Researcher: A helical methionine, contacted by both chains of an antibody Fv, marks this site on a carrier domain-containing protein from Actinomycetes.

The target is: MTDTPSERPGADQIAAGVTAFLHERVKVTPDPEQDLFAAGLVSSMFAMELVVHLEREHDIVIAGPDLVLDNFRSVRRMTDLVLRLREEPVASGA

The starting Fv, numbered sequentially along each chain, is: VH: EVQLVQSGAEVKKPGESLKISCKGSGYTFTDSTIGWVRQMPGKGLEWMGMINVGYDVSYYSEKFKVQVTISADKSISTAYLQWSSLKASDTAMYYCARNEPLESSYFDYWGQGTLVTVSS VL: DIVMTQTPLSLSVTPGQPASISCRSSQSFEDEALQNLLHWYLQKPGQSPQLLIYELSNRFSGVPDRFSGSGSGTDFTLKISRVEAEDVGVYYCMQNQIALITFGQGTKVEIK

Modelled complex:
Amino acid sequence: MTDTPSERPGADQIAAGVTAFLHERVKVTPDPEQDLFAAGLVSSMFAMELVVHLEREHDIVIAGPDLVLDNFRSVRRMTDLVLRLREEPVASGA
Amino acid sequence: EVQLVQSGAEVKKPGESLKISCKGSGYTFTDSTIGWVRQMPGKGLEWMGMINVGYDVSYYSEKFKVQVTISADKSISTAYLQWSSLKASDTAMYYCARNEPLESSYFDYWGQGTLVTVSS
Amino acid sequence: DIVMTQTPLSLSVTPGQPASISCRSSQSFEDEALQNLLHWYLQKPGQSPQLLIYELSNRFSGVPDRFSGSGSGTDFTLKISRVEAEDVGVYYCMQNQIALITFGQGTKVEIK
């Protein structure tokens, strides 16, 4: 399967980008499955910066039902969120 | 001692611009996020938005996203809330509040409030 | 959005008697990380809001032990074991889900 834009990042590239952001901002390099909030590595106030970062980096809108802690608990969770949202038109998913 | 000191009360007319301030002291200002909360006369608290001071990243509640601008000047430990064109419905008390985003998900210290009155 | 609904909206209490304030969320807080999103504030007459209980049940510095917070799922409670005159004011629950902070509508506590 080929993405329509030939230059859109794949899952590994998205995860690497999220990991790099966390390293830059909070000096951690978590495993992709590590729960960032349960481990005390970030707070929900910091996660607002993750929302802004992901929206800008990937040209997506994170709103409504997607704006919940579970979508940001790990690098993997955020990667899956980005992959899903970049394929969706702006519409209510609830 | 952590303190947030806000600028004084303002009396303005509709259509005028306004910038109110919140100066932090007693801690490392650039480690914090400053939130802005509106309280209309006789009403409850409404979160308007916030700024991570160190990284200069702002976000807004959807209700206020196009109505105000939140900014900060880290060289003087001051956050700002501003309107380009005030409306009478902007009459309210405005509070700033501190959060240290890596540590917590709540506002621990609040400014004294700035009363903004907008009337013809 | 997550709606926080407080009951009662107003409470008149005889000094020395207990008070209980409920905060119900439109979405469930199912584990500890989600429960850490729930906080309580007090706004005394003529004053700024002040942090009272953070992360469900922790008293902020200087808060008397007559204040306690609890709850799970959608139902959260602030209790005052013995109301004193200095406890009058409006109590707010607050939740901080990512990029969305909402307060309950407030519960006014008065002495009768």

Modeller: That methionine is target M48. All structures and binding effects here are computed, with nothing measured. Each trial is compared with the reference, the best design so far.

Researcher: True or false: heavy-chain N99→D changes predicted binding very little.

Modeller: True. Either side chain at this CDR-H3 position rests against target M45, so their similar shape may matter more than charge. The start remains the reference.

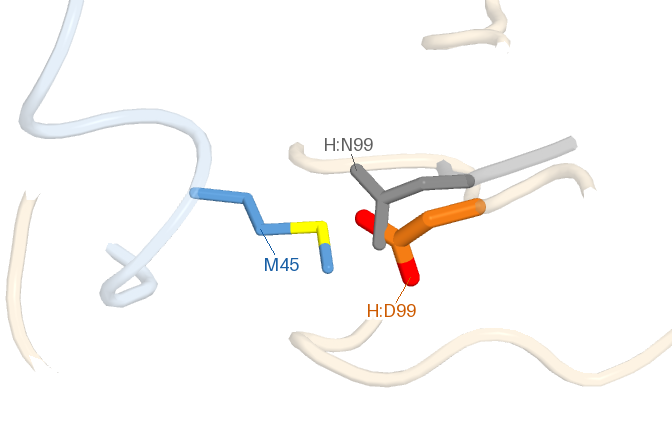
Heavy-chain N99→D beside target M45, with the old side chain gray, the new one orange and target residues blue. Each close-up shows one of several predicted models, with close polar atoms joined by dashes; the description keeps to bonds found in a majority of the models.

Researcher: How does heavy-chain P101→I + light-chain I98→W stack up against the reference?

Modeller: Roughly level in predicted binding, so neither is kept. In CDR-H3, isoleucine gains contact with target S43, M45 and F46. In CDR-L3, tryptophan extends across the target's hydrophobic patch to V51, L67 and V68. Losses elsewhere, including heavy-chain S104's backbone hydrogen bond to target S43, may offset these gains.

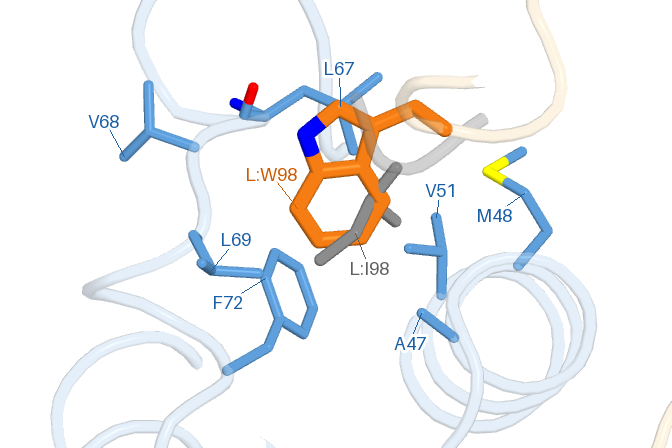
Light-chain I98→W among target A47, M48, V51, L67, V68, L69 and F72.

Researcher: Could light-chain N36→R give the antibody a tighter hold?

Modeller: Yes, a tighter hold is predicted, and this becomes the reference. The CDR-L1 asparagine has no lasting target contact, whereas arginine hydrogen-bonds to the backbone of target F37, probably thanks to its longer reach. Heavy-chain Y55 also picks up target V52.

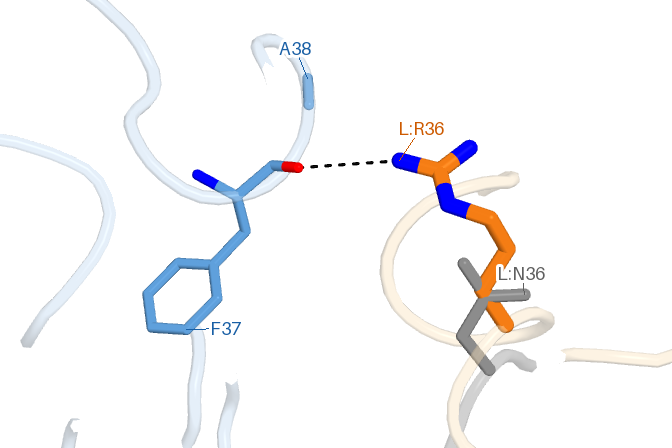
Light-chain N36→R near target F37 and A38.

Researcher: Would a variant with heavy-chain N52→L + light-chain A33→V lose grip?

Modeller: No, its modelled grip tightens, and both mutations carry forward. In CDR-H2, leucine gives up a hydrogen bond to target E49 but lies against both M48 and E49, while heavy-chain Y55 now hydrogen-bonds to target E49 and R56. In CDR-L1, valine keeps target F37 and adds A38 and R73. Extra nonpolar contact plausibly helps, though neither mutation can be credited alone.

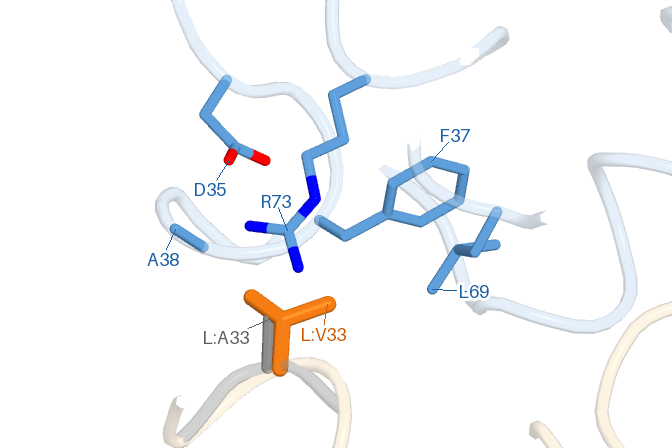
Light-chain A33→V near target F37, A38 and R73.

Researcher: Is binding gained or reduced with heavy-chain L52→V?

Modeller: Reduced, in the prediction, so leucine stays. Valine still meets target M48 but no longer E49, and heavy-chain Y55 loses its hydrogen bond to that glutamate. Valine seems too short to support this arrangement.

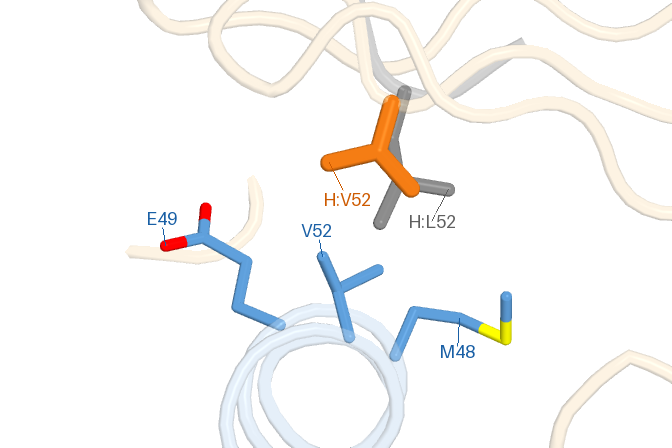
Heavy-chain L52→V beside target M48, E49 and V52.

Researcher: Evaluate the effect of heavy-chain L52→M + heavy-chain N99→L on affinity.

Modeller: Predicted affinity decreases, and the reference stands. Methionine keeps target M48 but trades E49 for V52. The new leucine loses asparagine's contact with target M45 and only grazes M48, while heavy-chain P101 loses target S43 and M45. Either mutation could be responsible, but hydrophobicity alone appears insufficient here.

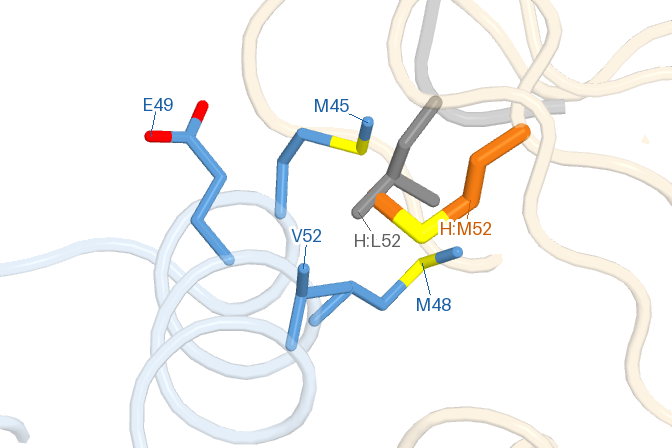
Heavy-chain L52→M with target M45, M48, E49 and V52.

Researcher: True or false: heavy-chain Y59→R + light-chain I98→M makes little difference to binding.

Modeller: False; predicted binding improves, and both join the reference. The CDR-H2 arginine preserves contact with target M48 and adds a salt bridge to target E55. Methionine touches the same hydrophobic residues as isoleucine, perhaps fitting them more flexibly. The charge pair is an appealing explanation, but this trial cannot separate the two mutations.

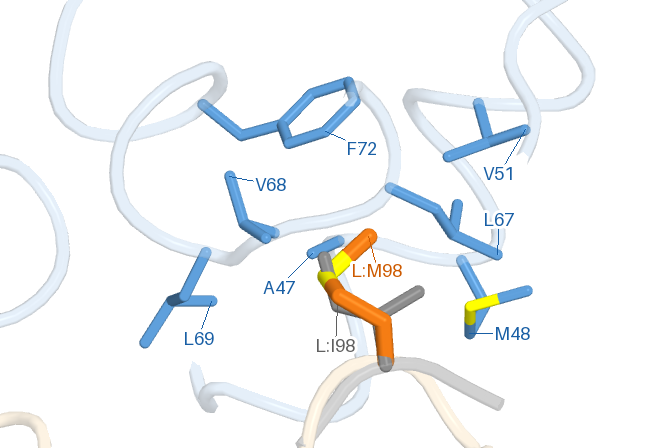
Light-chain I98→M among target A47, M48, V51, L67, V68, L69 and F72.

Researcher: Where does light-chain A99→I stand against the reference?

Modeller: Behind it on computed binding, so alanine stays. This CDR-L3 position switches from target M48 to L67, and heavy-chain T33 and M50 both lose target M45. The larger, branched side chain may disturb the fit around the target's methionines.

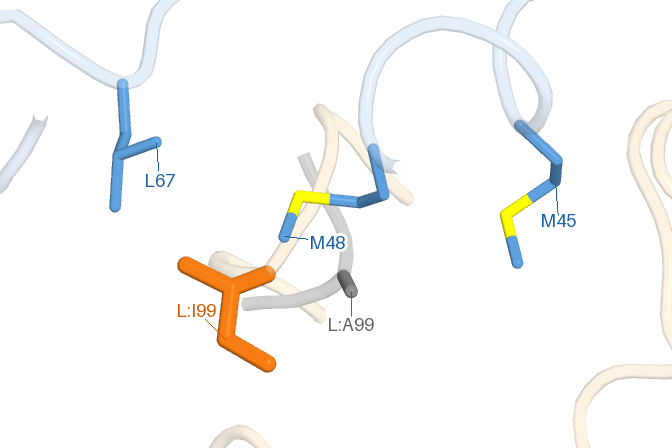
Light-chain A99→I near target M45, M48 and L67.

Researcher: Could light-chain M98→W tighten the hold?

Modeller: No, the predicted hold is far looser, and methionine stays. Tryptophan adds target V51 to the existing contacts, but light-chain A99 loses target M48 and heavy-chain T33 loses target M45. Tryptophan is roughly neutral in the earlier pair, where it replaces isoleucine, so its cost probably depends on what it displaces and on its surroundings.

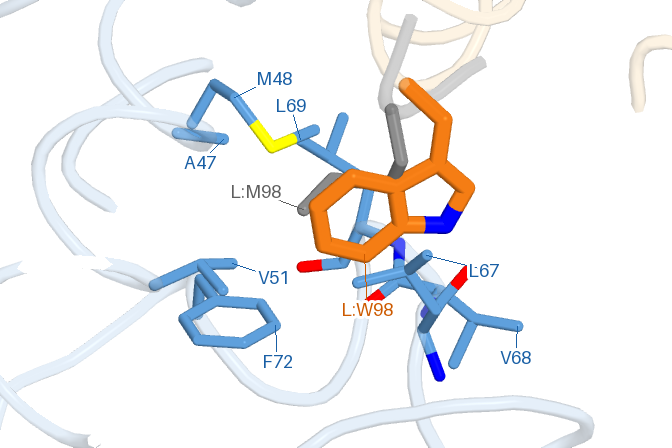
Light-chain M98→W among target A47, M48, V51, L67, V68, L69 and F72.

Researcher: With heavy-chain Y55→L + light-chain V33→Q, would the antibody lose grip?

Modeller: Yes, its grip is expected to loosen, so both are dropped. In CDR-H2, leucine still lies against target E49 and V52, but has no hydroxyl to bond with E49, and the backbone hydrogen bond to target R56 also goes. Glutamine retains target F37 and A38 but loses R73. Losses on either chain could matter.

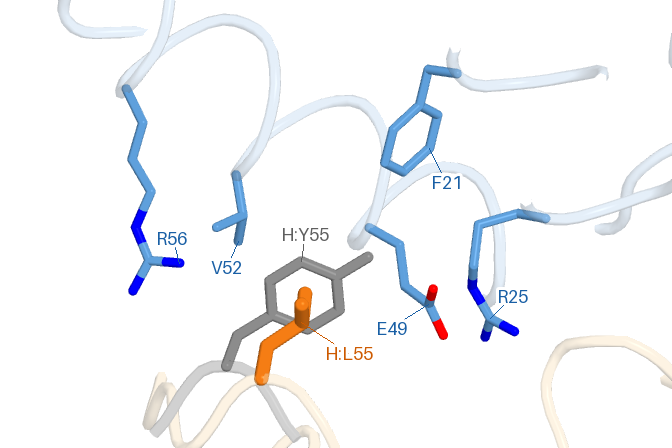
Heavy-chain Y55→L with target F21, R25, E49, V52 and R56.

Researcher: Is binding gained or reduced with heavy-chain P101→E?

Modeller: Predicted binding is reduced, so proline remains. Glutamate keeps the backbone hydrogen bond to target S43 and adds one to F46, but loses M45 and brings a negative charge close to target E49. Repulsion and lost packing likely outweigh the extra bond.

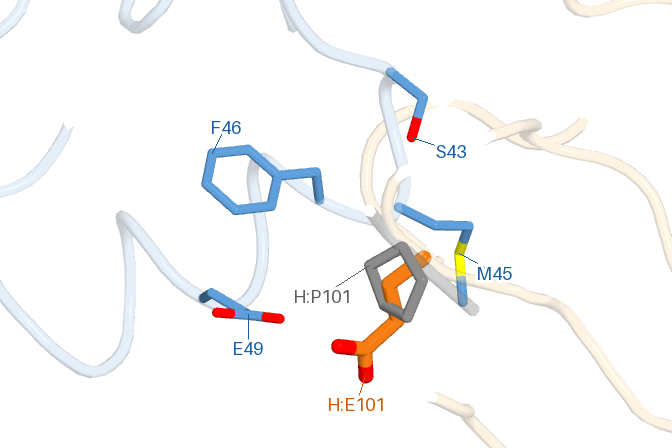
Heavy-chain P101→E near target S43, M45, F46 and E49.

Researcher: What does heavy-chain T33→W do to affinity?

Modeller: Computed affinity decreases, and threonine stays. In CDR-H1, tryptophan reaches target M48 as well as M45. However, heavy-chain M50 and L52 lose target M48, and heavy-chain R59 loses its salt bridge, suggesting that the ring crowds out useful neighbours.

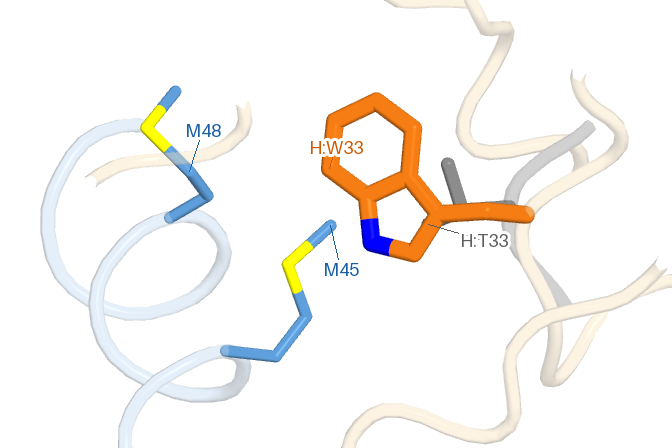
Heavy-chain T33→W beside target M45 and M48.

Researcher: True or false: heavy-chain R59→K leaves binding much as it is.

Modeller: True, as modelled, and the reference keeps arginine. Lysine also touches target M48 and pairs with target E55, so either long, positive side chain appears to serve.

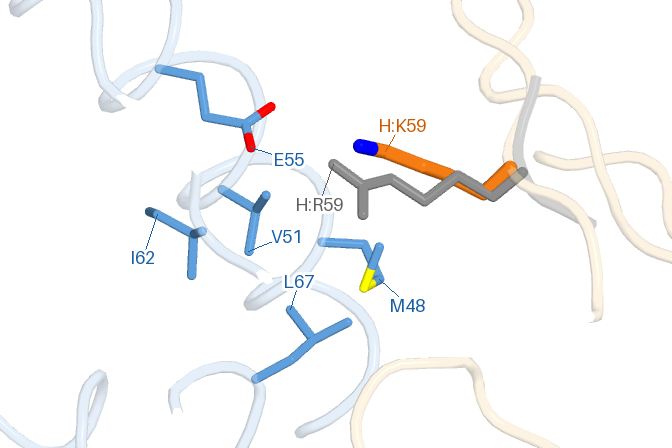
Heavy-chain R59→K near target M48, V51 and E55.

Researcher: How does heavy-chain S104→L compare with the reference?

Modeller: Far behind in predicted binding, so serine is retained. This CDR-H3 residue's backbone hydrogen bond to target S43 disappears, and leucine merely brushes target M45. A small side chain may be what lets the loop come close enough to bond.

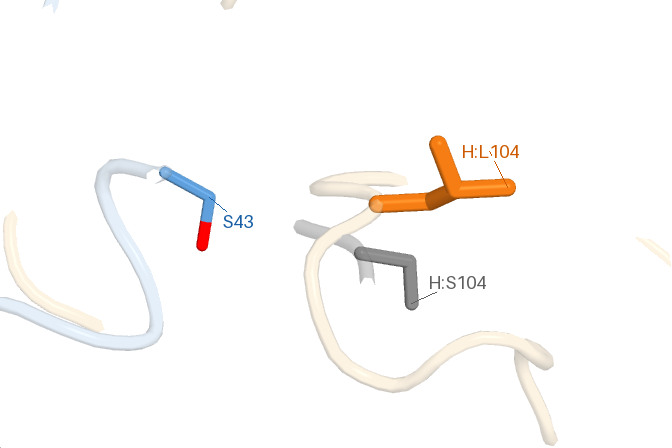
Heavy-chain S104→L beside target S43.

Researcher: Could heavy-chain D31→Q + light-chain Q97→P give a tighter hold?

Modeller: No, the computed hold is looser, and neither is adopted. The CDR-H1 position goes from no stable contact to skimming target R25. In CDR-L3, proline gives up glutamine's contact with target V68 and its hydrogen bond to the backbone of L69, and neighbouring light-chain M98 loses target M48. Proline may distort the loop, though its effect is not isolated.

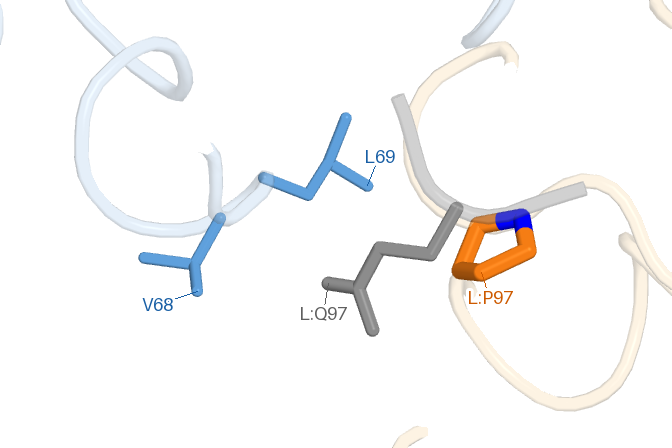
Light-chain Q97→P near target V68 and L69.

Researcher: Which design is best overall?

Modeller: The one with heavy-chain N52→L + Y59→R and light-chain A33→V + N36→R + I98→M. Its predicted binding is far better than the start's, and its interface is modelled with confidence.

Its sequence is: VH: EVQLVQSGAEVKKPGESLKISCKGSGYTFTDSTIGWVRQMPGKGLEWMGMILVGYDVSRYSEKFKVQVTISADKSISTAYLQWSSLKASDTAMYYCARNEPLESSYFDYWGQGTLVTVSS VL: DIVMTQTPLSLSVTPGQPASISCRSSQSFEDEVLQRLLHWYLQKPGQSPQLLIYELSNRFSGVPDRFSGSGSGTDFTLKISRVEAEDVGVYYCMQNQMALITFGQGTKVEIK

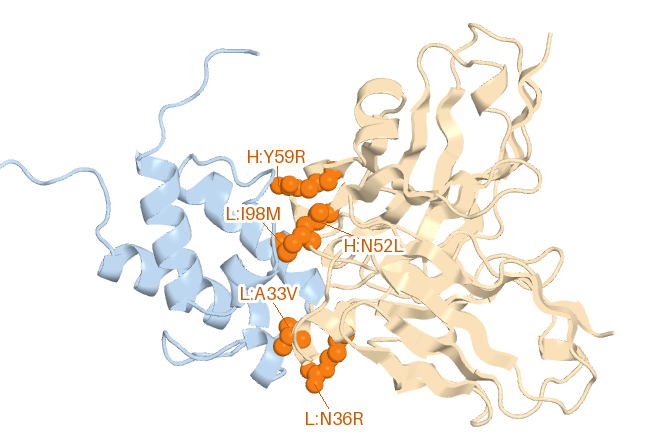
The final complex, with the target pale blue, the antibody pale orange and side chains that differ from the start as orange spheres.

Researcher: What does this target want from a binder?

Modeller: The predictions favor moderately sized nonpolar side chains around target M45, M48 and the patch formed by L67, V68, L69 and F72. Heavy-chain M50 and L52 and light-chain M98 supply these, with small residues alongside at heavy-chain 33 and light-chain 99. Light-chain V33 covers target F37 and A38.

Around that core, they favor specific polar partners: arginine or lysine at heavy-chain 59 for target E55, tyrosine at heavy-chain 55 for target E49, serine at heavy-chain 104 for the backbone bond to target S43, and glutamine at light-chain 97 for the backbone of target L69. Light-chain R36 is favored too, although its contact does not persist in the final model, leaving its role uncertain. Preferences drawn only from paired mutations are also tentative.

The predictions argue against negative charge at heavy-chain 101 near target E49, shortening heavy-chain L52, swapping light-chain M98 for tryptophan, and adding bulk at heavy-chain 33, heavy-chain 104 or light-chain 99.